Side-chain changes in a nanobody against a phage tail assembly protein

The surface covered by this nanobody, on a phage tail assembly protein from Caulobacteraceae, is largely helical: a hydrophobic patch edged by glutamates, beside a proline-containing loop. Nothing here has been tested at the bench, so structures and binding effects alike are model predictions.

Target: MAQVTLKKTIHHDGKAWTVVDFDPSLGALETFQEAVMAGGNEIKAMIELIAADGDTPIEVVRKMRQSDLEAAMAEVKQLDPLPSSTGSSPVPTGEGGEPSLPIRHTS

Starting nanobody: DVQLVESGGGVVQPGGSLRLSCVASGYTVSSLPMGWYRQAPGKEREKVAHILISGSTNYADSAKGRFTISRDESKNTVYLQMNSLRPEDTAAYYCRAYYMERLRSYWGQGTLVTVSS

Here is the predicted structure of the unmutated complex.
């Protein structure tokens, strides 16, 4: 179960939304992965994931502040990919960046 | 933290084969969706293949029938087997993992594939 308390209340169809919660199915998670790996719009994929398996209408999810959307996504737990306390490979510092320039050169 | 290191690139003749390897550290390869992407000189980077946490795979049209993505948990490695290589496959090839909890892609440094006579 993933949950976020909204920084600002969202009103839709006469109802006030102060909390968004959702519990993504494996199928919804796979649809999200497919969209991201194909190079699709990540914000759109997040909105669709949150709306797919929760009580929050998609129209409400589309009104969320981006910071609340990202906070909701941070609450989604996949299988633990990083064993934190057992002897594992050293944690590298090279997260995130664009690919390096091609080895061959010239520009 | 997450690190990806590609290897296996080189120079081959048309019709040849190469197997690219992407060794992952900081996570188990089946725990994140992973993929191979390429960028030829003067072109946009494009997806070649991906493998999802479930093991489901998808290929770009240019790769279908010739390339196979796979993973080996015992070596914590994702592979791209490339057969029937063509000059238009010449590119830098990059491995990617997407970590949803961090909303981030991690990329390797790339490995160069050159297909020429």
């Amino acid at each position: 179960m993933a949950q976020v308390t909204l920084k600002k209340t969202i009103h839709h169809d006469g109802k006030a939304w102060t909390v968004v919660d959702f519990d993504p199915s494996l199928g919804a998670l796979e649809t999200f992965q497919e969209a991201v790996m194909a190079g699709g719009n990540e914000i759109k994929a997040m909105i669709e994931l949150i709306a797919a398996d929760g009580d929050t209408p998609i129209e409400v999810v589309r009104k969320m502040r981006q910071s609340d959307l990202e906070a909701a996504m941070a609450e989604v737990k996949q299988l633990d990919p990083l064993p934190s306390s057992t002897g594992s490979s050293p944690v590298p510092t090279g997260e995130g960046g664009e690919p390096s320039l091609p080895i061959r050169h010239t520009s | 933290d997450v690190q990806l290191v590609e290897s296996g690139g080189g120079v081959v003749q048309p019709g040849g084969s190469l197997r690219l390897s992407c060794v992952a550290s900081g996570y188990t390869v089946s725990s994140l969706p992973m993929g191979w992407y390429r960028q030829a000189p003067g072109k946009e980077r494009e997806k070649v293949a991906h493998i999802l946490i479930s093991g489901s795979t998808n290929y770009a049209d240019s790769a279908k029938g010739r390339f196979t993505i796979s993973r080996d948990e015992s070596k914590n490695t994702v592979y791209l087997q490339m057969n029937s290589l063509r000059p238009e496959d010449t590119a830098a090839y990059y491995c990617r993992a997407y970590y949803m909890e961090r909303l981030r892609s991690y990329w390797g440094q790339g490995t160069l594939v050159t297909v020429s006579s």

Numbering runs sequentially along each chain rather than by an antibody scheme. Each trial changes the nanobody and is compared with the parent, the best design so far, which stays in place unless beaten.

Trial 1 is N58->D/R96->P/L103->I. In CDR2, N58 grazes target E34. In CDR3, R96 hydrogen-bonds to the backbone of target V36 and lies against M37, while L103 meets target M46, E70 and M73. Predicted binding is greatly reduced, and no reliable pose emerges. Proline cannot donate arginine's hydrogen bond and may distort the loop's base.

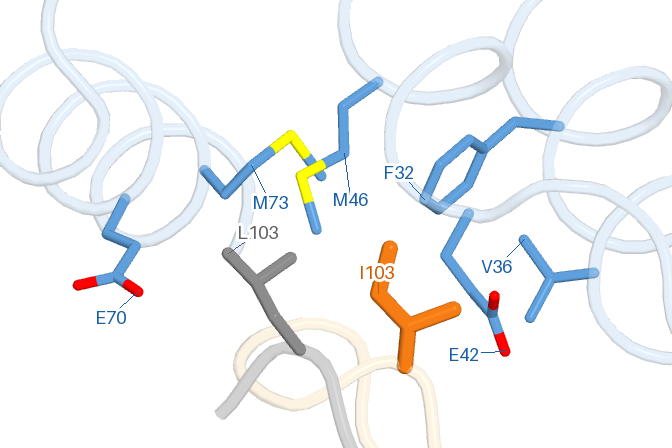
L103->I near target M46, E70 and M73, with the old side chain gray, the new one orange and target residues blue. Each close-up shows one of several predicted models, with close polar atoms joined by dashes; the description keeps to bonds found in a majority of the models.

Trial 2 makes Y27->F/Y98->I/R104->Y. Y27 in CDR1 rests on target P81. In CDR3, Y98 contacts target F32 and V36 and hydrogen-bonds to E42, whereas R104 has no steady partner. The variant is far inferior by the score. Its placement is uncertain, so contacts cannot identify the cause.

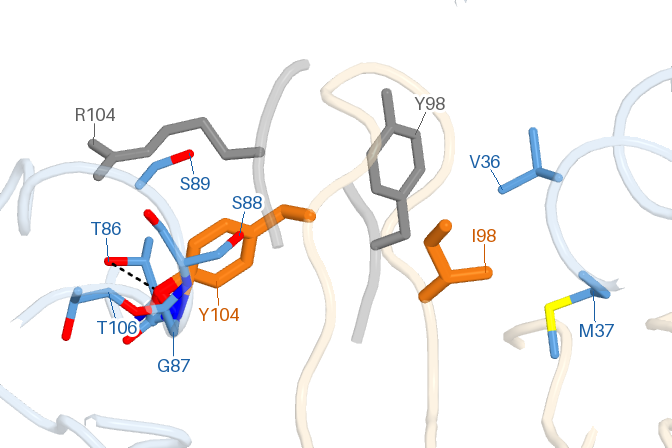
Y98->I/R104->Y with target V36, M37 and T86 to S89.

In trial 3, M34->I/L52->E, the CDR1 methionine only brushes target M37, and the CDR2 leucine lies across target E30, Q33 and E34. The predicted effect is strongly negative, with no dependable pose. A carboxylate between two target glutamates would plausibly be repelled.

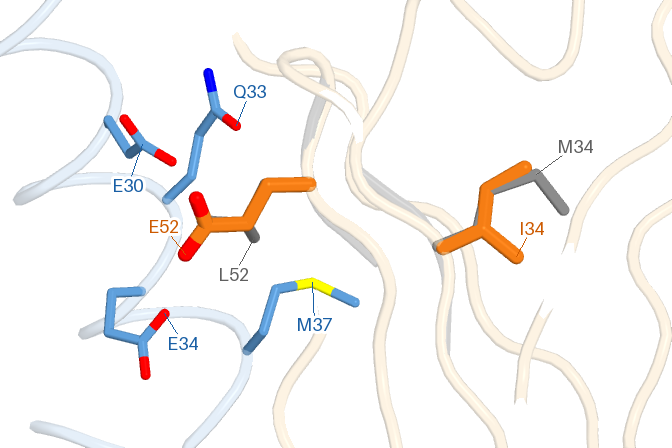
M34->I/L52->E beside target E30, Q33, E34 and M37.

Trial 4, P33->G/L52->P, replaces the same leucine and a CDR1 proline that sits against target Q33 and M37. This variant is predicted to bind much more weakly and cannot be placed confidently. Both changes remove packing surface and alter backbone flexibility, which may unsettle the loops facing this helix.

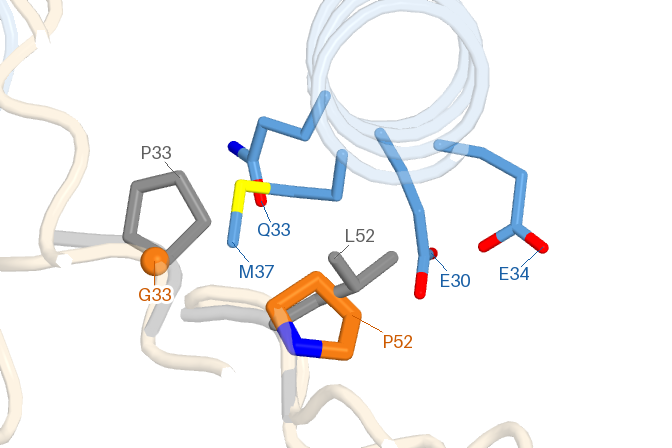
P33->G/L52->P beside target E30, Q33, E34 and M37.

Trial 5 combines G35->D/L103->A/S105->D. G35 in CDR1 skims target M37, L103 meets target M46, E70 and M73, and S105 in CDR3 has no lasting contact. Predicted binding is sharply reduced, again without a trustworthy pose. Alanine gives up hydrophobic bulk, and aspartate at binder position 35 may force charge into a tight space.

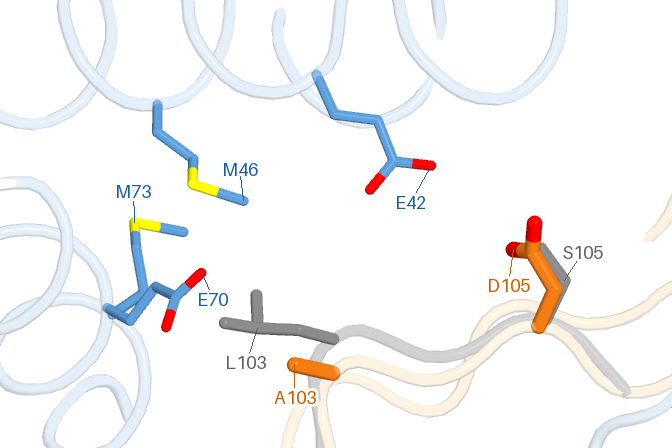
L103->A/S105->D near target E42, M46, E70 and M73.

Trial 6 introduces P33->S/S56->R/Y99->D. P33 contacts target Q33 and M37, S56 in CDR2 grazes target E30, and Y99 in CDR3 rests on target P81 and L82. The variant is predicted to bind more tightly and becomes the parent. In a shifted pose, S33 hydrogen-bonds to target Q33 while still touching M37, R56 forms a salt bridge with target E30, and D99 meets target L79. Binder G26 also gains a backbone hydrogen bond to target L82. The added polar pairings may explain the gain, although no change is tested alone.

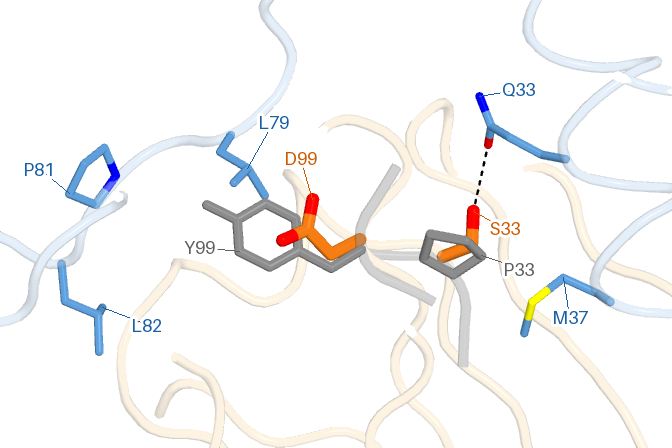
P33->S/Y99->D with target Q33, M37, L79, P81 and L82.

Trial 7 is G26->Q/Y27->M/H50->P. In CDR1, G26 makes that backbone bond and Y27 covers target L79, D80 and P81. H50 in CDR2 hydrogen-bonds to target E34 and touches M37. The result is inferior by the score. Q26 and M27 hold no steady contacts, and P50 retains only target M37. Binder N58 takes up a bond to target E34, apparently too little compensation.

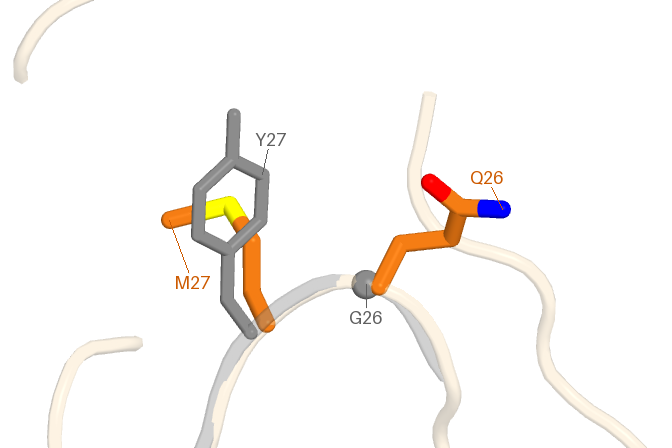
G26->Q/Y27->M, with no target residue within drawing range.

Trial 8, Y27->R/Y98->P, exchanges the tyrosine on target L79 to P81 and the one on target F32, V36 and E42. The predicted effect is large and negative. The nanobody docks differently, with R27 disengaged and P98 against target V36 and M37. Proline may constrain CDR3 unfavorably.

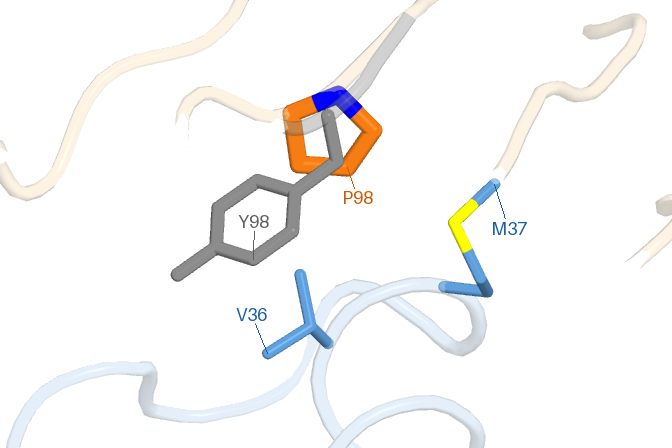
Y98->P beside target V36 and M37.

Trial 9 makes G26->A/L52->F/S105->R, altering the glycine bonded to target L82, the leucine across target E30, Q33 and E34, and an unengaged serine. Predicted binding is reduced. In a different pose, F52 keeps leucine's partners and R105 bonds to the backbone of target V36 and G40, but A26 loses its hold. New hydrogen bonds evidently need not offset losses elsewhere.

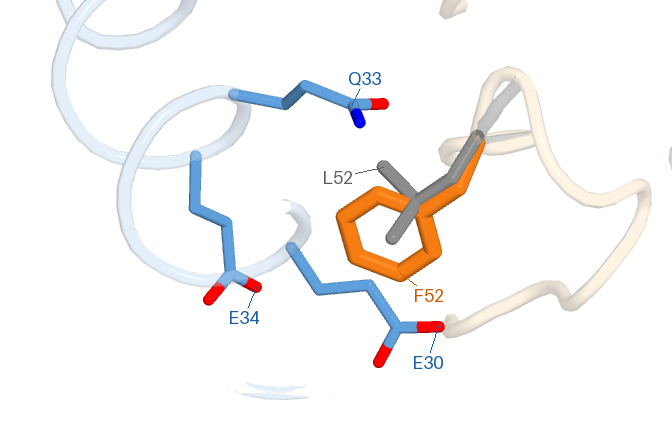
L52->F against target E30, Q33 and E34.

Trial 10 alters CDR3 with D99->F/E101->G. D99 touches target L79, and E101 lies along target V76, K77 and L79, hydrogen-bonding to the backbone of Q78 and L79. The variant is predicted to bind more weakly. F99 reaches target P81, G101 makes only glancing contact, and CDR1 slides along the target loop. Losing the long polar side chain is a plausible cost.

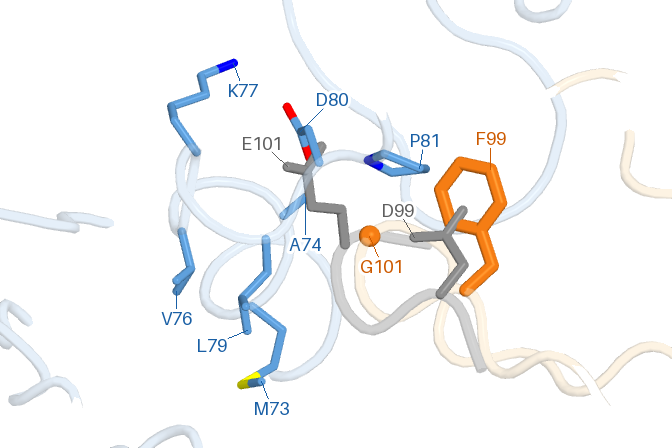
D99->F/E101->G with target V76, K77, L79, D80 and P81.

In trial 11, Y27->H/L103->F/Y106->F, the outgoing Y27 covers target L79 to P81, L103 meets target M46, E70 and M73, and Y106 is unengaged. The predicted effect is negative. F103 moves onto target F32, M73 and V76, and binder R96 gains a salt bridge to target E42. However, H27 disengages and CDR1 loses backbone bonds to target D80 and L82, which may outweigh those gains.

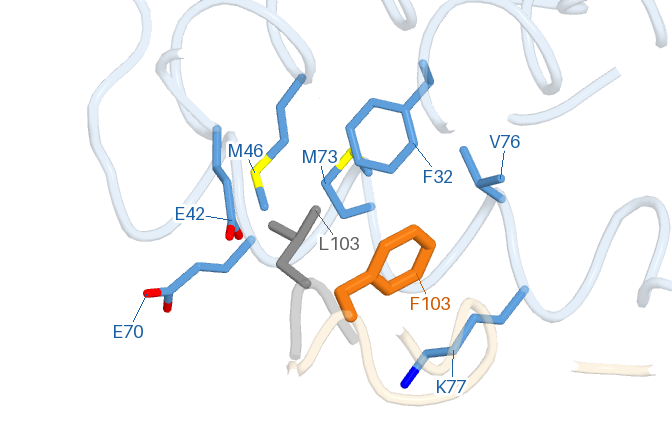
L103->F among target F32, M46, E70, M73 and V76.

Trial 12 is G26->N/I53->V. G26 bonds to target L82, while I53 in CDR2 touches target Q33 and Q78 and hydrogen-bonds to Q33 through its own backbone. By the score, the variant is inferior. N26 and binder Y27 leave the target loop, and V53 only skims target Q33 and D80. Valine may be too short, though every replacement of G26 also loses its bond.

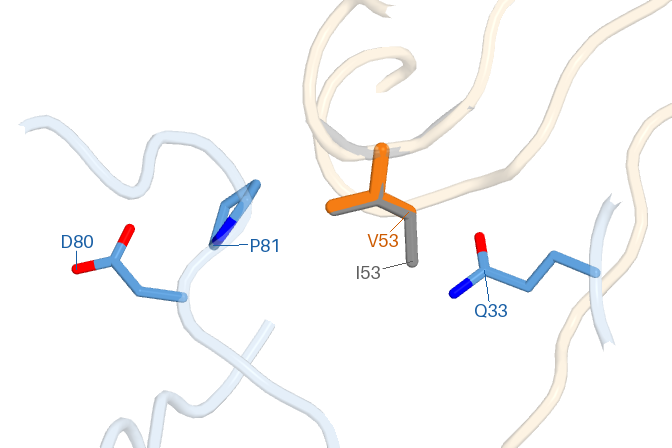
I53->V near target Q33, D80 and P81.

Trial 13, I53->L/R104->E, changes that isoleucine on target Q33 and Q78 and an arginine without steady contacts. Predicted binding is reduced. L53 keeps both partners but not the backbone bond, E104 remains unengaged, and CDR1 loses loop contacts. Leucine's different branching may shift the pose, or the charge reversal may be unfavorable near an acidic surface.

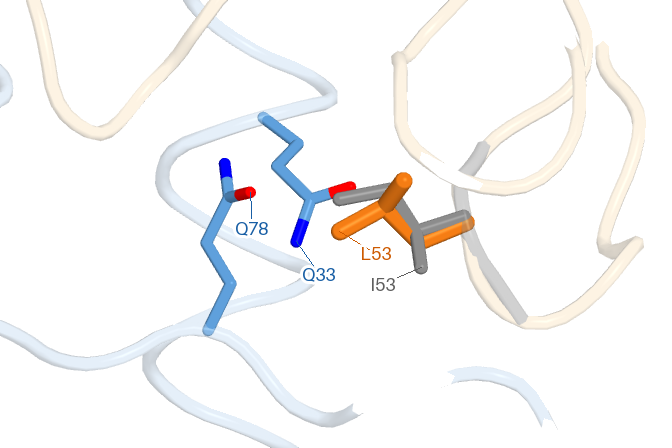
I53->L beside target Q33 and Q78.

Trial 14 combines S31->L/I53->L/S54->A. S31 in CDR1 touches target L79 and bonds to the D80 backbone, I53 meets target Q33 and Q78, and S54 in CDR2 hydrogen-bonds to target E30. Weaker binding is predicted. L53 preserves isoleucine's contacts this time, but L31 and A54 merely brush target D80 and E30, respectively. The loss of both serines' hydrogen bonds is a likely contributor.

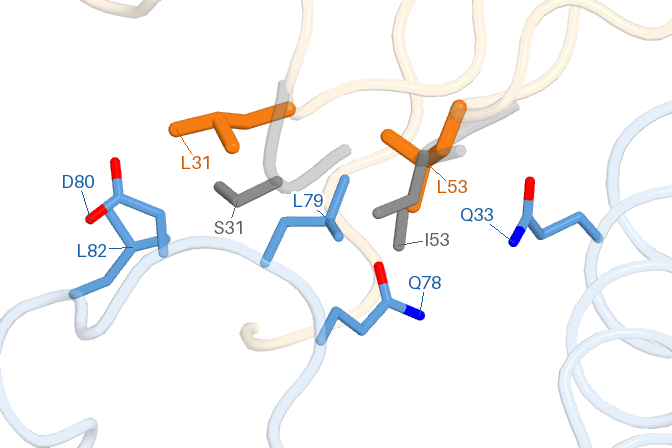
S31->L/I53->L with target Q33, Q78, L79, D80 and L82.

Trial 15 makes Y98->R/E101->D. Y98 contacts target F32, V36 and E42, and E101 bonds to the backbone of target Q78 and L79. The variant is greatly inferior by the score and has no convincing pose. Aspartate may lack the necessary reach, and arginine may suit the hydrophobic patch poorly.

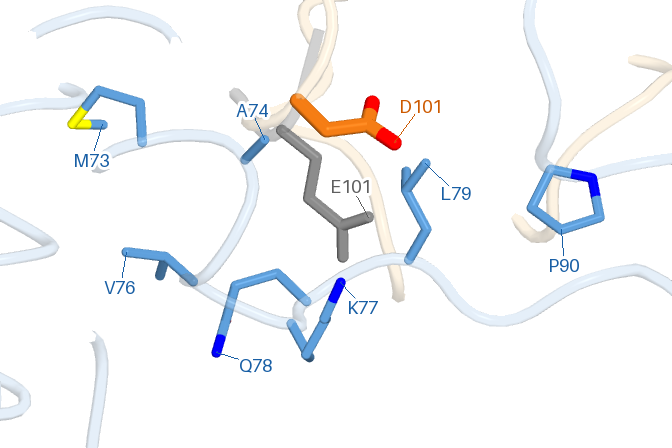
E101->D near target V76, K77, Q78 and L79.

Trial 16 is Y27->F/R56->Y/Y106->D, replacing the tyrosine on target L79 to P81, the arginine paired with target E30, and an unengaged tyrosine. The predicted effect is negative. F27 and D106 have no steady partners, and Y56 only grazes target E30 and E34. Losing the salt bridge and CDR1's backbone bonds probably outweighs some added CDR3 packing.

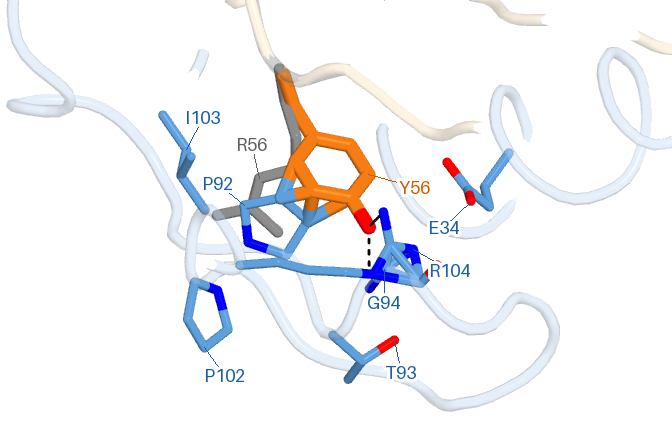
R56->Y with target E34, P102, I103 and R104.

Trial 17 introduces S31->R/Y98->T/E101->Q. S31 bonds to the backbone of target D80, Y98 contacts target F32, V36 and E42, and E101 bonds to the backbone of target Q78 and L79. Predicted binding is improved, and all three changes are carried forward. R31 bonds to the backbone of target K77 and D80 and lies on P81. Q101 bonds to the backbone of target M73, A74 and V76, while T98 hardly engages. Arginine and glutamine can donate hydrogen bonds to exposed carbonyls at a helix end, which may offset the lost tyrosine contacts and the lost bond from binder G26 to target L82.

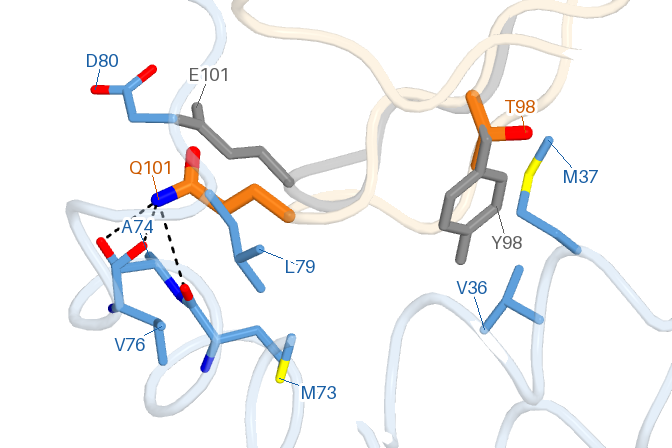
Y98->T/E101->Q with target V36, M37, M73, A74, V76 and D80.

Trial 18 makes Y27->L/S54->Q. In this parent, Y27 rests on target P81 and L82, and S54 hydrogen-bonds to target E30. The variant is superior by the score and is retained. L27 keeps target P81, while Q54 reaches target L26 and hydrogen-bonds to Q33. Binder H50 gains packing against target E34. Glutamine's length may let it combine packing with polar contact, but the two changes cannot be separated.

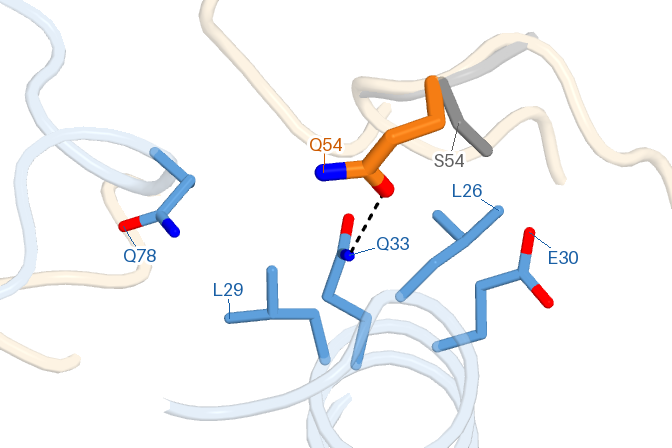
S54->Q among target L26, L29, E30, Q33 and Q78.

This last variant is the best overall, carrying Y27->L/S31->R/P33->S/S54->Q/S56->R/Y98->T/Y99->D/E101->Q. Its interface is confidently modelled, and it is predicted to bind far more tightly than the starting nanobody.

Final nanobody: DVQLVESGGGVVQPGGSLRLSCVASGLTVSRLSMGWYRQAPGKEREKVAHILIQGRTNYADSAKGRFTISRDESKNTVYLQMNSLRPEDTAAYYCRATDMQRLRSYWGQGTLVTVSS

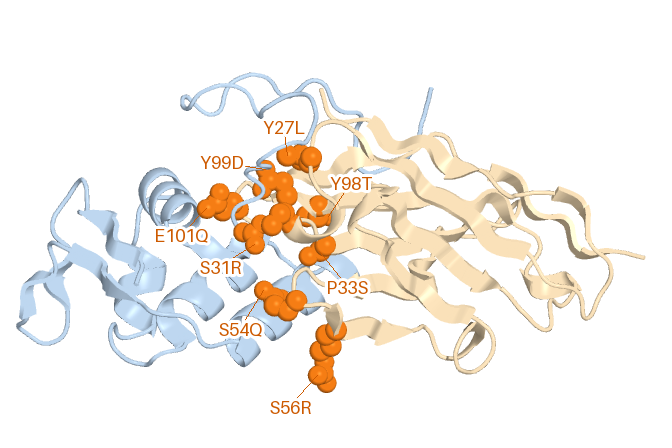
The final complex, with the target pale blue, the nanobody pale orange and side chains that differ from the start as orange spheres.

The predictions favor a hydrophobic center surrounded by hydrogen-bonding side chains. Binder M100 and L103 cover target F32 and V36, extending to M37 and M46, respectively, while binder R96 and framework Y37 bond to the backbone of target M37. Along target E30, Q33 and E34, the preferred set is aliphatic L52 and I53, polar S33, H50 and Q54, and basic R56, which ends up packed against target E30. The target backbone from M73 to D80 appears to suit long hydrogen-bond donors at binder positions 31 and 101, and leucine suffices at binder position 27 against target P81.

The predictions argue against proline at binder positions 50, 52, 96 and 98, an acid at 52, a shorter side chain at 101, and replacing binder G26, I53 or L103. Because every trial combines changes, these preferences are inferences rather than isolated effects.